# Minibinder swaps against arachnid L-dopachrome isomerase

Target, L-dopachrome isomerase: MPTFVLNTNVSKDKISEDFLKNTAKLIAEILKKPISYVVVHVNPDQLMSWGGTSDPCANATLGSIGNLGTSENVKISKALFEHVKDTLGIKPDRMYITYVDLERANVGYMGTTFADM

Starting binder: VPFSDEMRTEAMNEFVEIMRRVGGGDPATLSSSEFAEALRAIPPDVLDFFFDLALAYLGLPPADAADVPLEEKIRVLREFSRALV

Folding the sequences together gives this model.
């Protein structure tokens, strides 16, 4: 169920058609989960500031049922920060990624939860 | 044989796709009996490949699949499927 939400002031025009697909592939690889369970959601053109400026920035969340942790999140950050910098031009010192380790009981799917499956 | 990152990713995707086709739905949504029935419909060599992948993914000791009862393979593969969501 990995879910990546990216909020950014970067214009939609600068986000390639392939960004969603390539980001999903990267997340599937680094989290060691099937790509068919990965959701990537991008909100471009957002009214945002970082350090009081409107230069390119982002506020992101990566939710997952497991496969997160102290050392894992460092490796995930390395990959995701590099990817976002290279594809959207957002400098690593102008983005946060919040990692959310989710319980199976707190994720609904197919009219139930992953705890009830 | 150790799984490379690329081989593991491809094999995990293949497992989900095969289970969807054989089980008639996402493996995470199948009941225990539906999951077991889907696995029984898979050729034994394919099932054993996924069993080896599941052991590696879950951090369990490798085992000779020929020496493992089918019911134990099903139990391990269900734990694997639950871990993939």
């Amino acid at each position: 169920m990995p879910t990546f939400v990216l909020n950014t002031n970067v214009s939609k025009d600068k986000i390639s058609e392939d960004f969603l697909k390539n980001t999903a592939k990267l997340i599937a690889e680094i989290l060691k989960k099937p790509i068919s369970y990965v959701v990537v959601h991008v909100n471009p053109d957002q009214l945002m500031s970082w350090g009081g400026t409107s230069d390119p920035c982002a506020n992101a969340t990566l939710g997952s049922i497991g496969n997160l942790g102290t050392s894992e999140n460092v490796k995930i950050s390395k990959a995701l920060f590099e990817h976002v910098k290279d594809t959207l031009g957002i400098k690593p010192d102008r983005m946060y990624i919040t990692y959310v380790d989710l319980e199976r009981a707190n994720v609904g799917y197919m009219g139930t939860t992953f705890a009830d499956m | 044989v150790p799984f490379s990152d690329e081989m593991r990713t491809e094999a995990m995707n293949e497992f989900v796709e095969i289970m969807r086709r054989v089980g008639g739905g996402d493996p995470a949504t199948l009941s225990s009996s539906e999951f077991a029935e889907a696995l029984r419909a898979i050729p034994p060599d394919v099932l054993d490949f996924f069993f080896d992948l599941a052991l590696a993914y879950l951090g369990l000791p490798p085992a000779d699949a020929a020496d493992v009862p089918l019911e134990e393979k099903i139990r391990v593969l269900r734990e694997f499927s639950r871990a993939l969501v």

All structures and binding outcomes here were computed, and none was measured in an assay.

## Step 1: Arg8Ser/Asn13Tyr/Leu84Trp

In binder helix 1, Arg8 lay against the like-charged target Lys32, and Asn13 hydrogen-bonded to the backbone of target Ile35. Leu84, in helix 4, rested on target Pro34. The swaps sent predicted binding far below that of the starting design, with no reliable bound structure. The large aromatics may have crowded the interface.

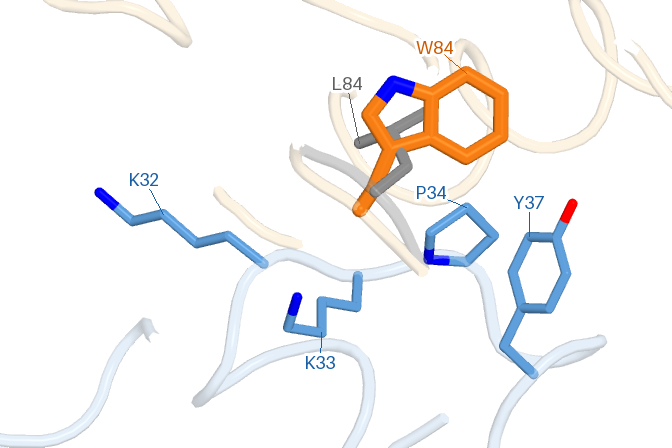
Leu84Trp, with the old side chain gray, the new one orange, and target Lys32, Lys33, Pro34 and Tyr37 blue. Only one of the repeated predictions is pictured each time, with dashes for its possible hydrogen bonds; the text counts only contacts that most of the models share.

## Step 2: Asn13Val/Asp26Phe/Thr29Tyr/Arg82Glu

Besides Asn13, this step changed two binder loop residues: Asp26, hydrogen-bonded to target Tyr37, and Thr29, against target Tyr109 and Met110. Arg82, in helix 4, bonded to target Arg104 and Met117. Predicted engagement faded sharply, and the binder could not be placed with confidence. Valine cannot make asparagine's side-chain hydrogen bond, one possible cause.

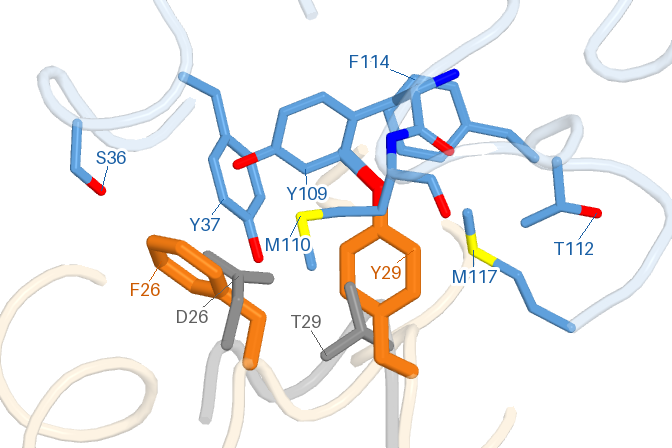
Thr29Tyr and Asp26Phe near target Tyr37, Tyr109 and Met110.

## Step 3: Met12Ile/Thr29Val/Glu79Ala

Met12, in binder helix 1, lay along target Lys32 and Lys33, Thr29 met target Tyr109 and Met110, and Glu79, in helix 4, had no lasting contact. The variant was predicted to bind more tightly and became the working design.

Ile12 sat on target Pro34, and Val29 added target Met117. Binder Asp26 gained a hydrogen bond to target Tyr109, while binder Arg20 lost one to target Ser36. Branched nonpolar side chains plausibly suited these hydrophobic surfaces, though no swap was tested alone.

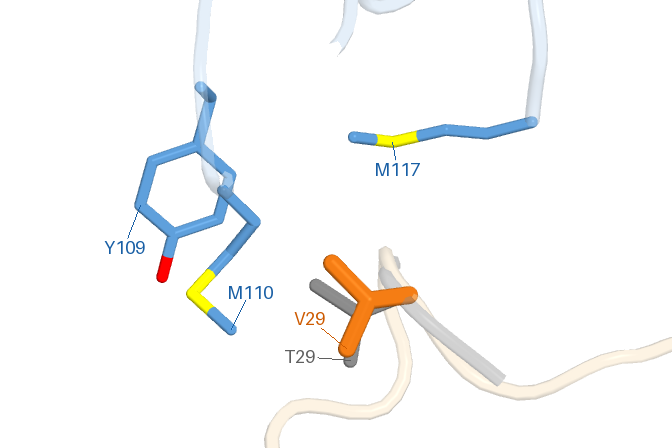
Thr29Val beside target Tyr109, Met110 and Met117.

## Step 4: Gly25Arg/Pro44Gly/Ser81Ala

Binder Gly25 (loop), Pro44 (helix 3) and Ser81 (helix 4) had no consistent target partners. Predicted binding was about equivalent, so the working design stayed. The new residues also found no partners, and binder Asp26 left target Tyr109 at little apparent cost.

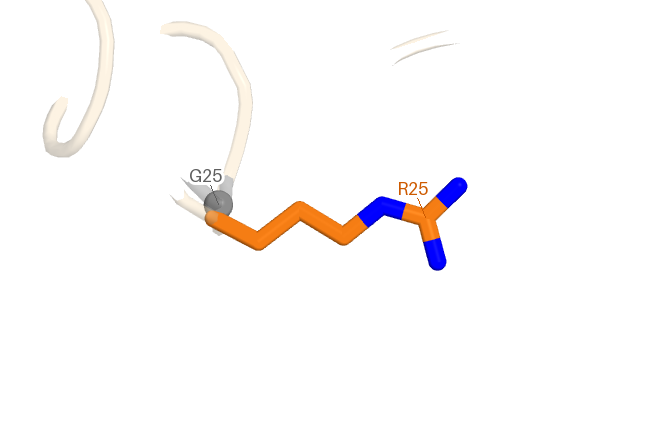
Gly25Arg, with no target residue near enough to draw.

## Step 5: Asn13Phe/Ala28Phe/Leu84Trp

Binder Asn13 and Leu84 held target Ile35 and Pro34, while loop residue Ala28 grazed target Tyr37, Phe114 and Met117. Given these swaps, the binder was expected to bind far worse. No dependable complex emerged, perhaps because of the added bulk or the loss of Asn13's amide.

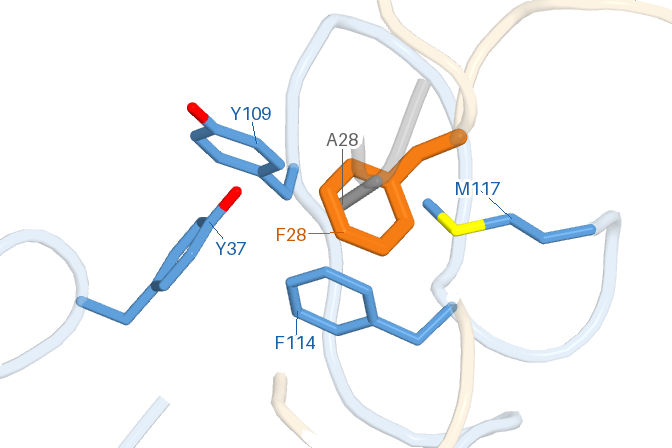
Ala28Phe near target Tyr37, Tyr109, Phe114 and Met117.

## Step 6: Thr9Tyr/Val29Gln/Arg78Ala/Arg82Asp

Thr9, in binder helix 1, touched target Glu29, and Val29 covered target Tyr109, Met110 and Met117. In helix 4, Arg78 brushed target Met117 and Arg82 sat by target Arg104. The swaps left predicted binding roughly flat and were dropped.

Tyr9 spread onto target Lys25 and Ala28, while Gln29 lost target Tyr109. Asp82 kept its backbone bond to target Arg104 without the charge repulsion, but released target Met117. Gains and losses may have cancelled.

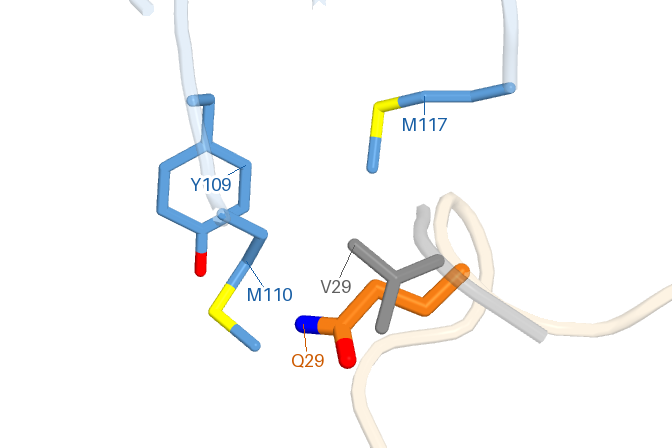
Val29Gln with target Tyr109, Met110 and Met117.

## Step 7: Asn13Ser/Val29Ile/Tyr57Arg

Along with Asn13 and Val29, this step replaced Tyr57 in binder helix 3, which leaned on target Lys32 and hydrogen-bonded to its backbone and to target Asn67. Modelled engagement fell steeply.

Ser13 and Ile29 kept their predecessors' partners. Arg57 lost target Asn67 and brought positive charge near target Lys33, a plausible penalty, although contacts elsewhere also slipped.

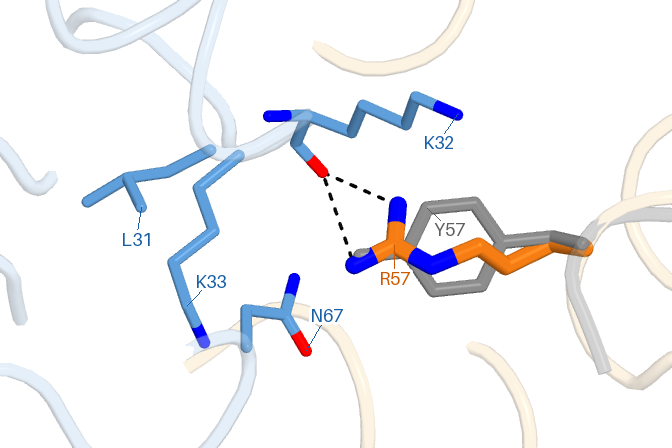
Tyr57Arg beside target Lys32, Lys33 and Asn67.

## Step 8: Asn13Ile/Val16Phe/Ala83Glu/Leu84Trp

In binder helix 1, Asn13 bonded to target Ile35 and Val16 touched target Pro34 and Tyr37. In helix 4, Ala83's backbone bonded to target Lys33 and Leu84 met target Pro34. The variant was predicted to bind far less tightly than the working design. Its placement was uncertain, so crowding around that proline was only a possible explanation.

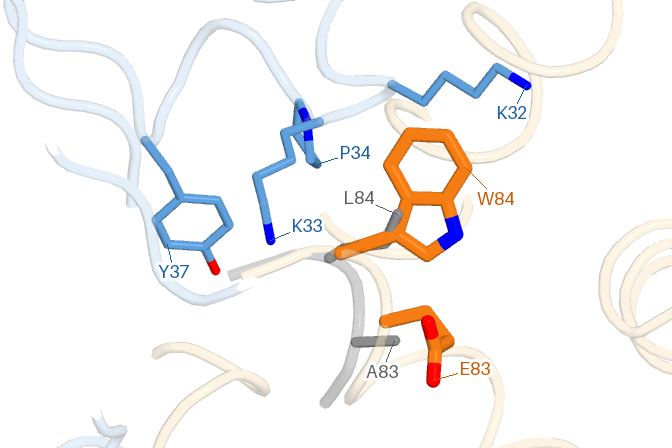
Leu84Trp and Ala83Glu near target Lys33, Pro34 and Tyr37.

## Step 9: Arg8Ala/Asp26His/Tyr57Met/Arg82Glu

Binder Arg8 and Tyr57 touched target Lys32, Asp26 bonded to target Tyr37 and Tyr109, and Arg82 to target Arg104 and Met117. Against the working design, predicted binding was weaker.

Ala8 lost contact, His26 and Met57 retained packing without hydrogen bonds, and Glu82 kept only its backbone bond. These losses probably outweighed the charge relief and a new salt bridge from binder Asp5 to target Lys32.

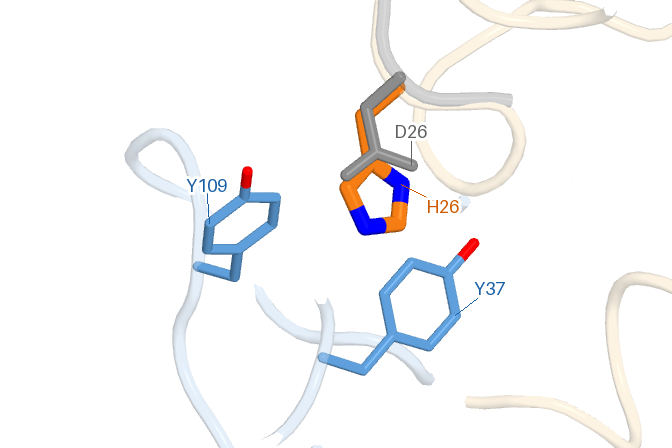
Asp26His with target Tyr37 and Tyr109.

## Step 10: Glu6Lys/Asp26Pro/Ser33Glu

Binder Asp26 bonded to target Tyr37 and Tyr109, whereas Glu6 (helix 1) and Ser33 (helix 2) had no regular partners. With these swaps the binder was expected to bind much the same, and they were not kept. Pro26 merely skimmed target Tyr109, suggesting that the aspartate's bonds were dispensable, at least with proline in its place.

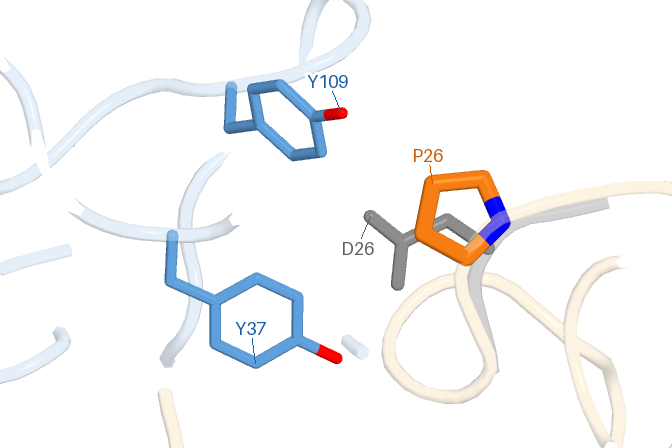
Asp26Pro with target Tyr37 and Tyr109.

## Step 11: Ile12Met/Asn13Asp/Ile18Thr/Asp26Ala

Binder Ile12 touched target Pro34, Asn13 target Ile35, and Asp26 target Tyr37 and Tyr109. Ile18, in helix 1, had no stable contact. The swaps brought predicted binding down.

Ala26 gave up the tyrosine bonds, yet Met12 added target Lys32 and Lys33, and Asp13 added bonds to target Ser36. The contacts did not clearly explain the decline, though partly burying a charge at position 13 could have been costly.

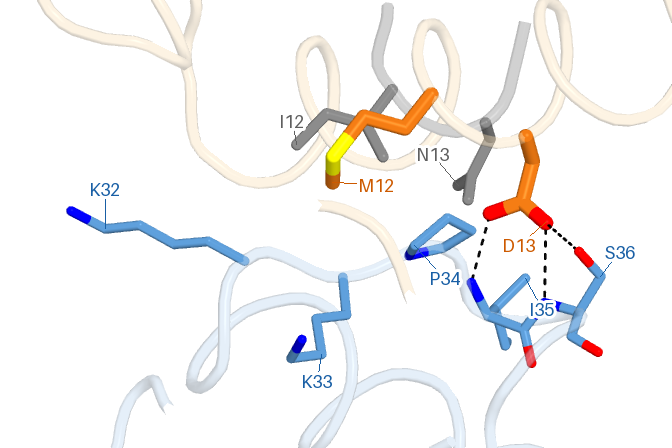
Asn13Asp and Ile12Met along target Lys32 through Ser36.

## Step 12: Asp26Asn/Arg82Tyr/Leu84Gln/Val85Ala

Besides Asp26, this step altered the binder's C-terminal end, where Arg82 met target Arg104 and Leu84 met target Pro34. Val85 touched target Phe114 and bonded backbone to backbone with target Met1. Predicted engagement dropped heavily, leaving no trustworthy structure. Reduced hydrophobic contact at positions 84 and 85 may have contributed.

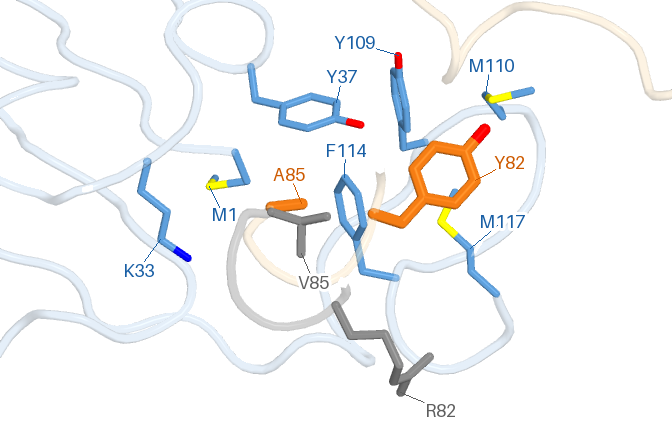
Val85Ala and Arg82Tyr near target Met1, Phe114 and Met117.

## Step 13: Thr9Ile/Asp26Pro/Ala28Pro/Ala56Glu

Binder Thr9 touched target Glu29, Asp26 held the target tyrosines, and binder Ala28 grazed target Tyr37, Phe114 and Met117. Ala56, in helix 3, had no lasting partner. The variant was predicted to bind more tightly and became the working design.

Ile9 added target Ala28, and Pro28 settled against the rings of target Tyr37 and Phe114. Pro26 made only slight contact, and Glu56 none that persisted. Better nonpolar packing and a stiffer loop were plausible, unseparated causes.

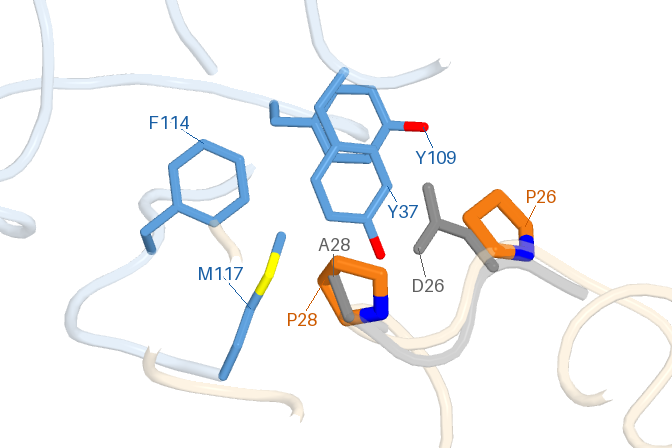
Ala28Pro and Asp26Pro by target Tyr37, Tyr109, Phe114 and Met117.

## Step 14: Ile9Leu/Glu17Met/Ala83Gly

In binder helix 1, Ile9 lay on target Ala28 and Glu29, and Glu17 brushed target Ser36. Ala83's backbone bonded to target Lys33. Against the new working design, computed binding was weaker. Leu9 and Gly83 kept the same partners and Met17 had none, so contacts explained little. Glycine may have loosened helix 4.

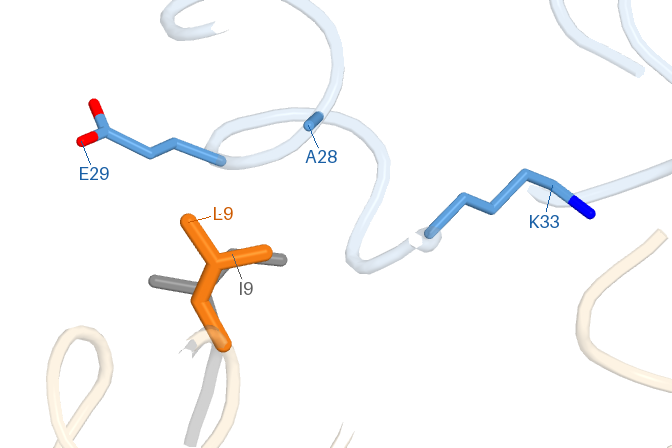
Ile9Leu with target Ala28, Glu29 and Lys33.

## Step 15: Ile9Asn/Ile12Met/Pro28Ala

Binder Ile9 touched target Ala28 and Glu29, Ile12 target Pro34, and Pro28 target Tyr37 and Phe114. Given these swaps, the binder was expected to bind worse.

Asn9 lost target Ala28, binder Ala28 scarcely reached the aromatic rings, and Met12 again extended to the target lysines. This fitted a preference for the previous nonpolar side chains without singling one out.

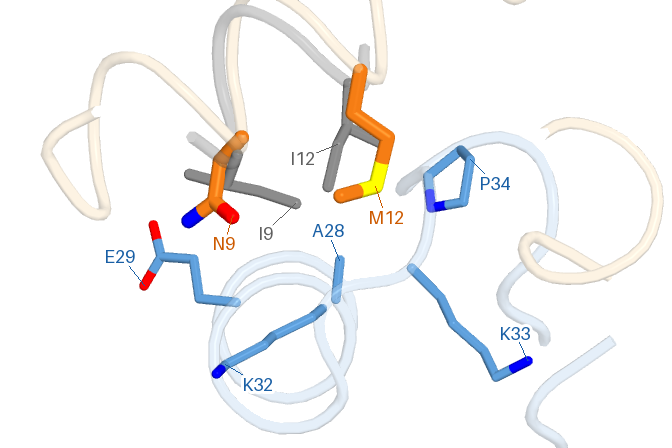
Ile12Met and Ile9Asn near target Ala28, Glu29, Lys32 and Pro34.

## Step 16: Asn13Ser/Glu17Gln/Pro28Arg/Val85Glu

Binder Asn13 bonded to target Ile35, Glu17 brushed target Ser36, and Pro28 and Val85 shared target Phe114. The swaps drove predicted binding far down.

Ser13 lost the hydrogen bond. Arg28 bonded to the backbones of target Thr113 and Asp116, and Glu85 formed a salt bridge with target Arg104. These gains apparently could not offset the lost contacts and the cost of placing charges against a hydrophobic patch.

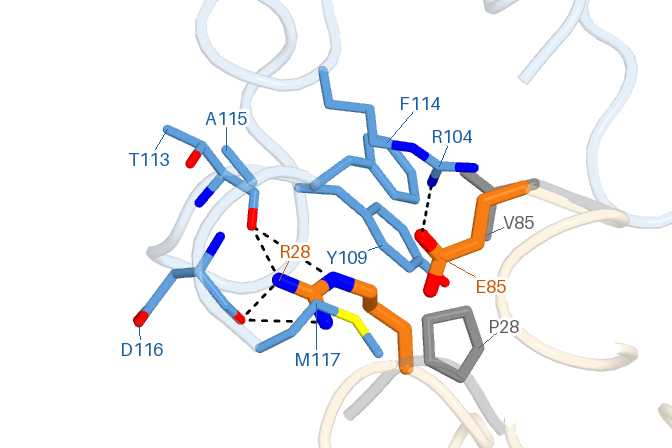
Val85Glu and Pro28Arg near target Arg104, Thr113, Phe114 and Asp116.

## Final design

The best design came from step 13 and was predicted to bind far better than the start, in a confidently modelled complex. It carried Thr9Ile/Met12Ile/Asp26Pro/Ala28Pro/Thr29Val/Ala56Glu/Glu79Ala.

Final binder: VPFSDEMRIEAINEFVEIMRRVGGGPPPVLSSSEFAEALRAIPPDVLDFFFDLALEYLGLPPADAADVPLEEKIRVLRAFSRALV

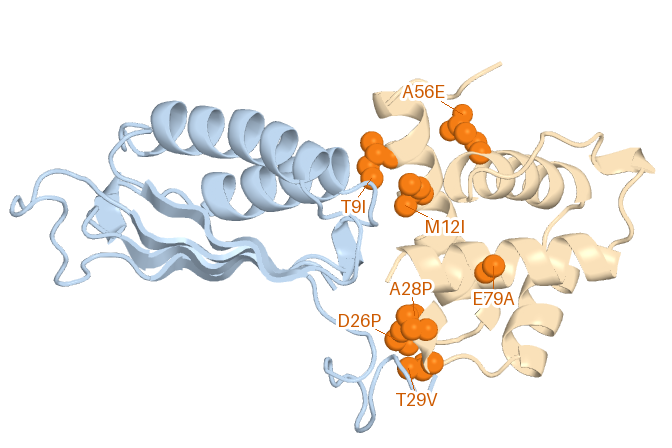
The final complex, with the target pale blue, the binder pale orange and the changed side chains as orange spheres.

## What the target wanted

The predictions favored compact nonpolar binder residues: Ile9 on target Ala28 and Glu29; Ile12, Val16 and Leu84 around target Pro34; and Pro28, Val29 and Val85 across target Tyr37, Tyr109, Met110 and Phe114. They also favored keeping the hydrogen bonds from binder Asn13 to target Ile35, from binder Tyr57 to target Lys32 and Asn67, and from the binder's C-terminal backbone to target Met1, Lys33 and Arg104.

Every variant that replaced binder Asn13, Tyr57, Ala83, Leu84 or Val85 was predicted to bind worse, though always alongside other swaps. With that caveat, the predictions favored avoiding bulky aromatics around target Pro34, positive charge beside target Lys33, and charges against target Phe114, even where these offered extra polar contacts.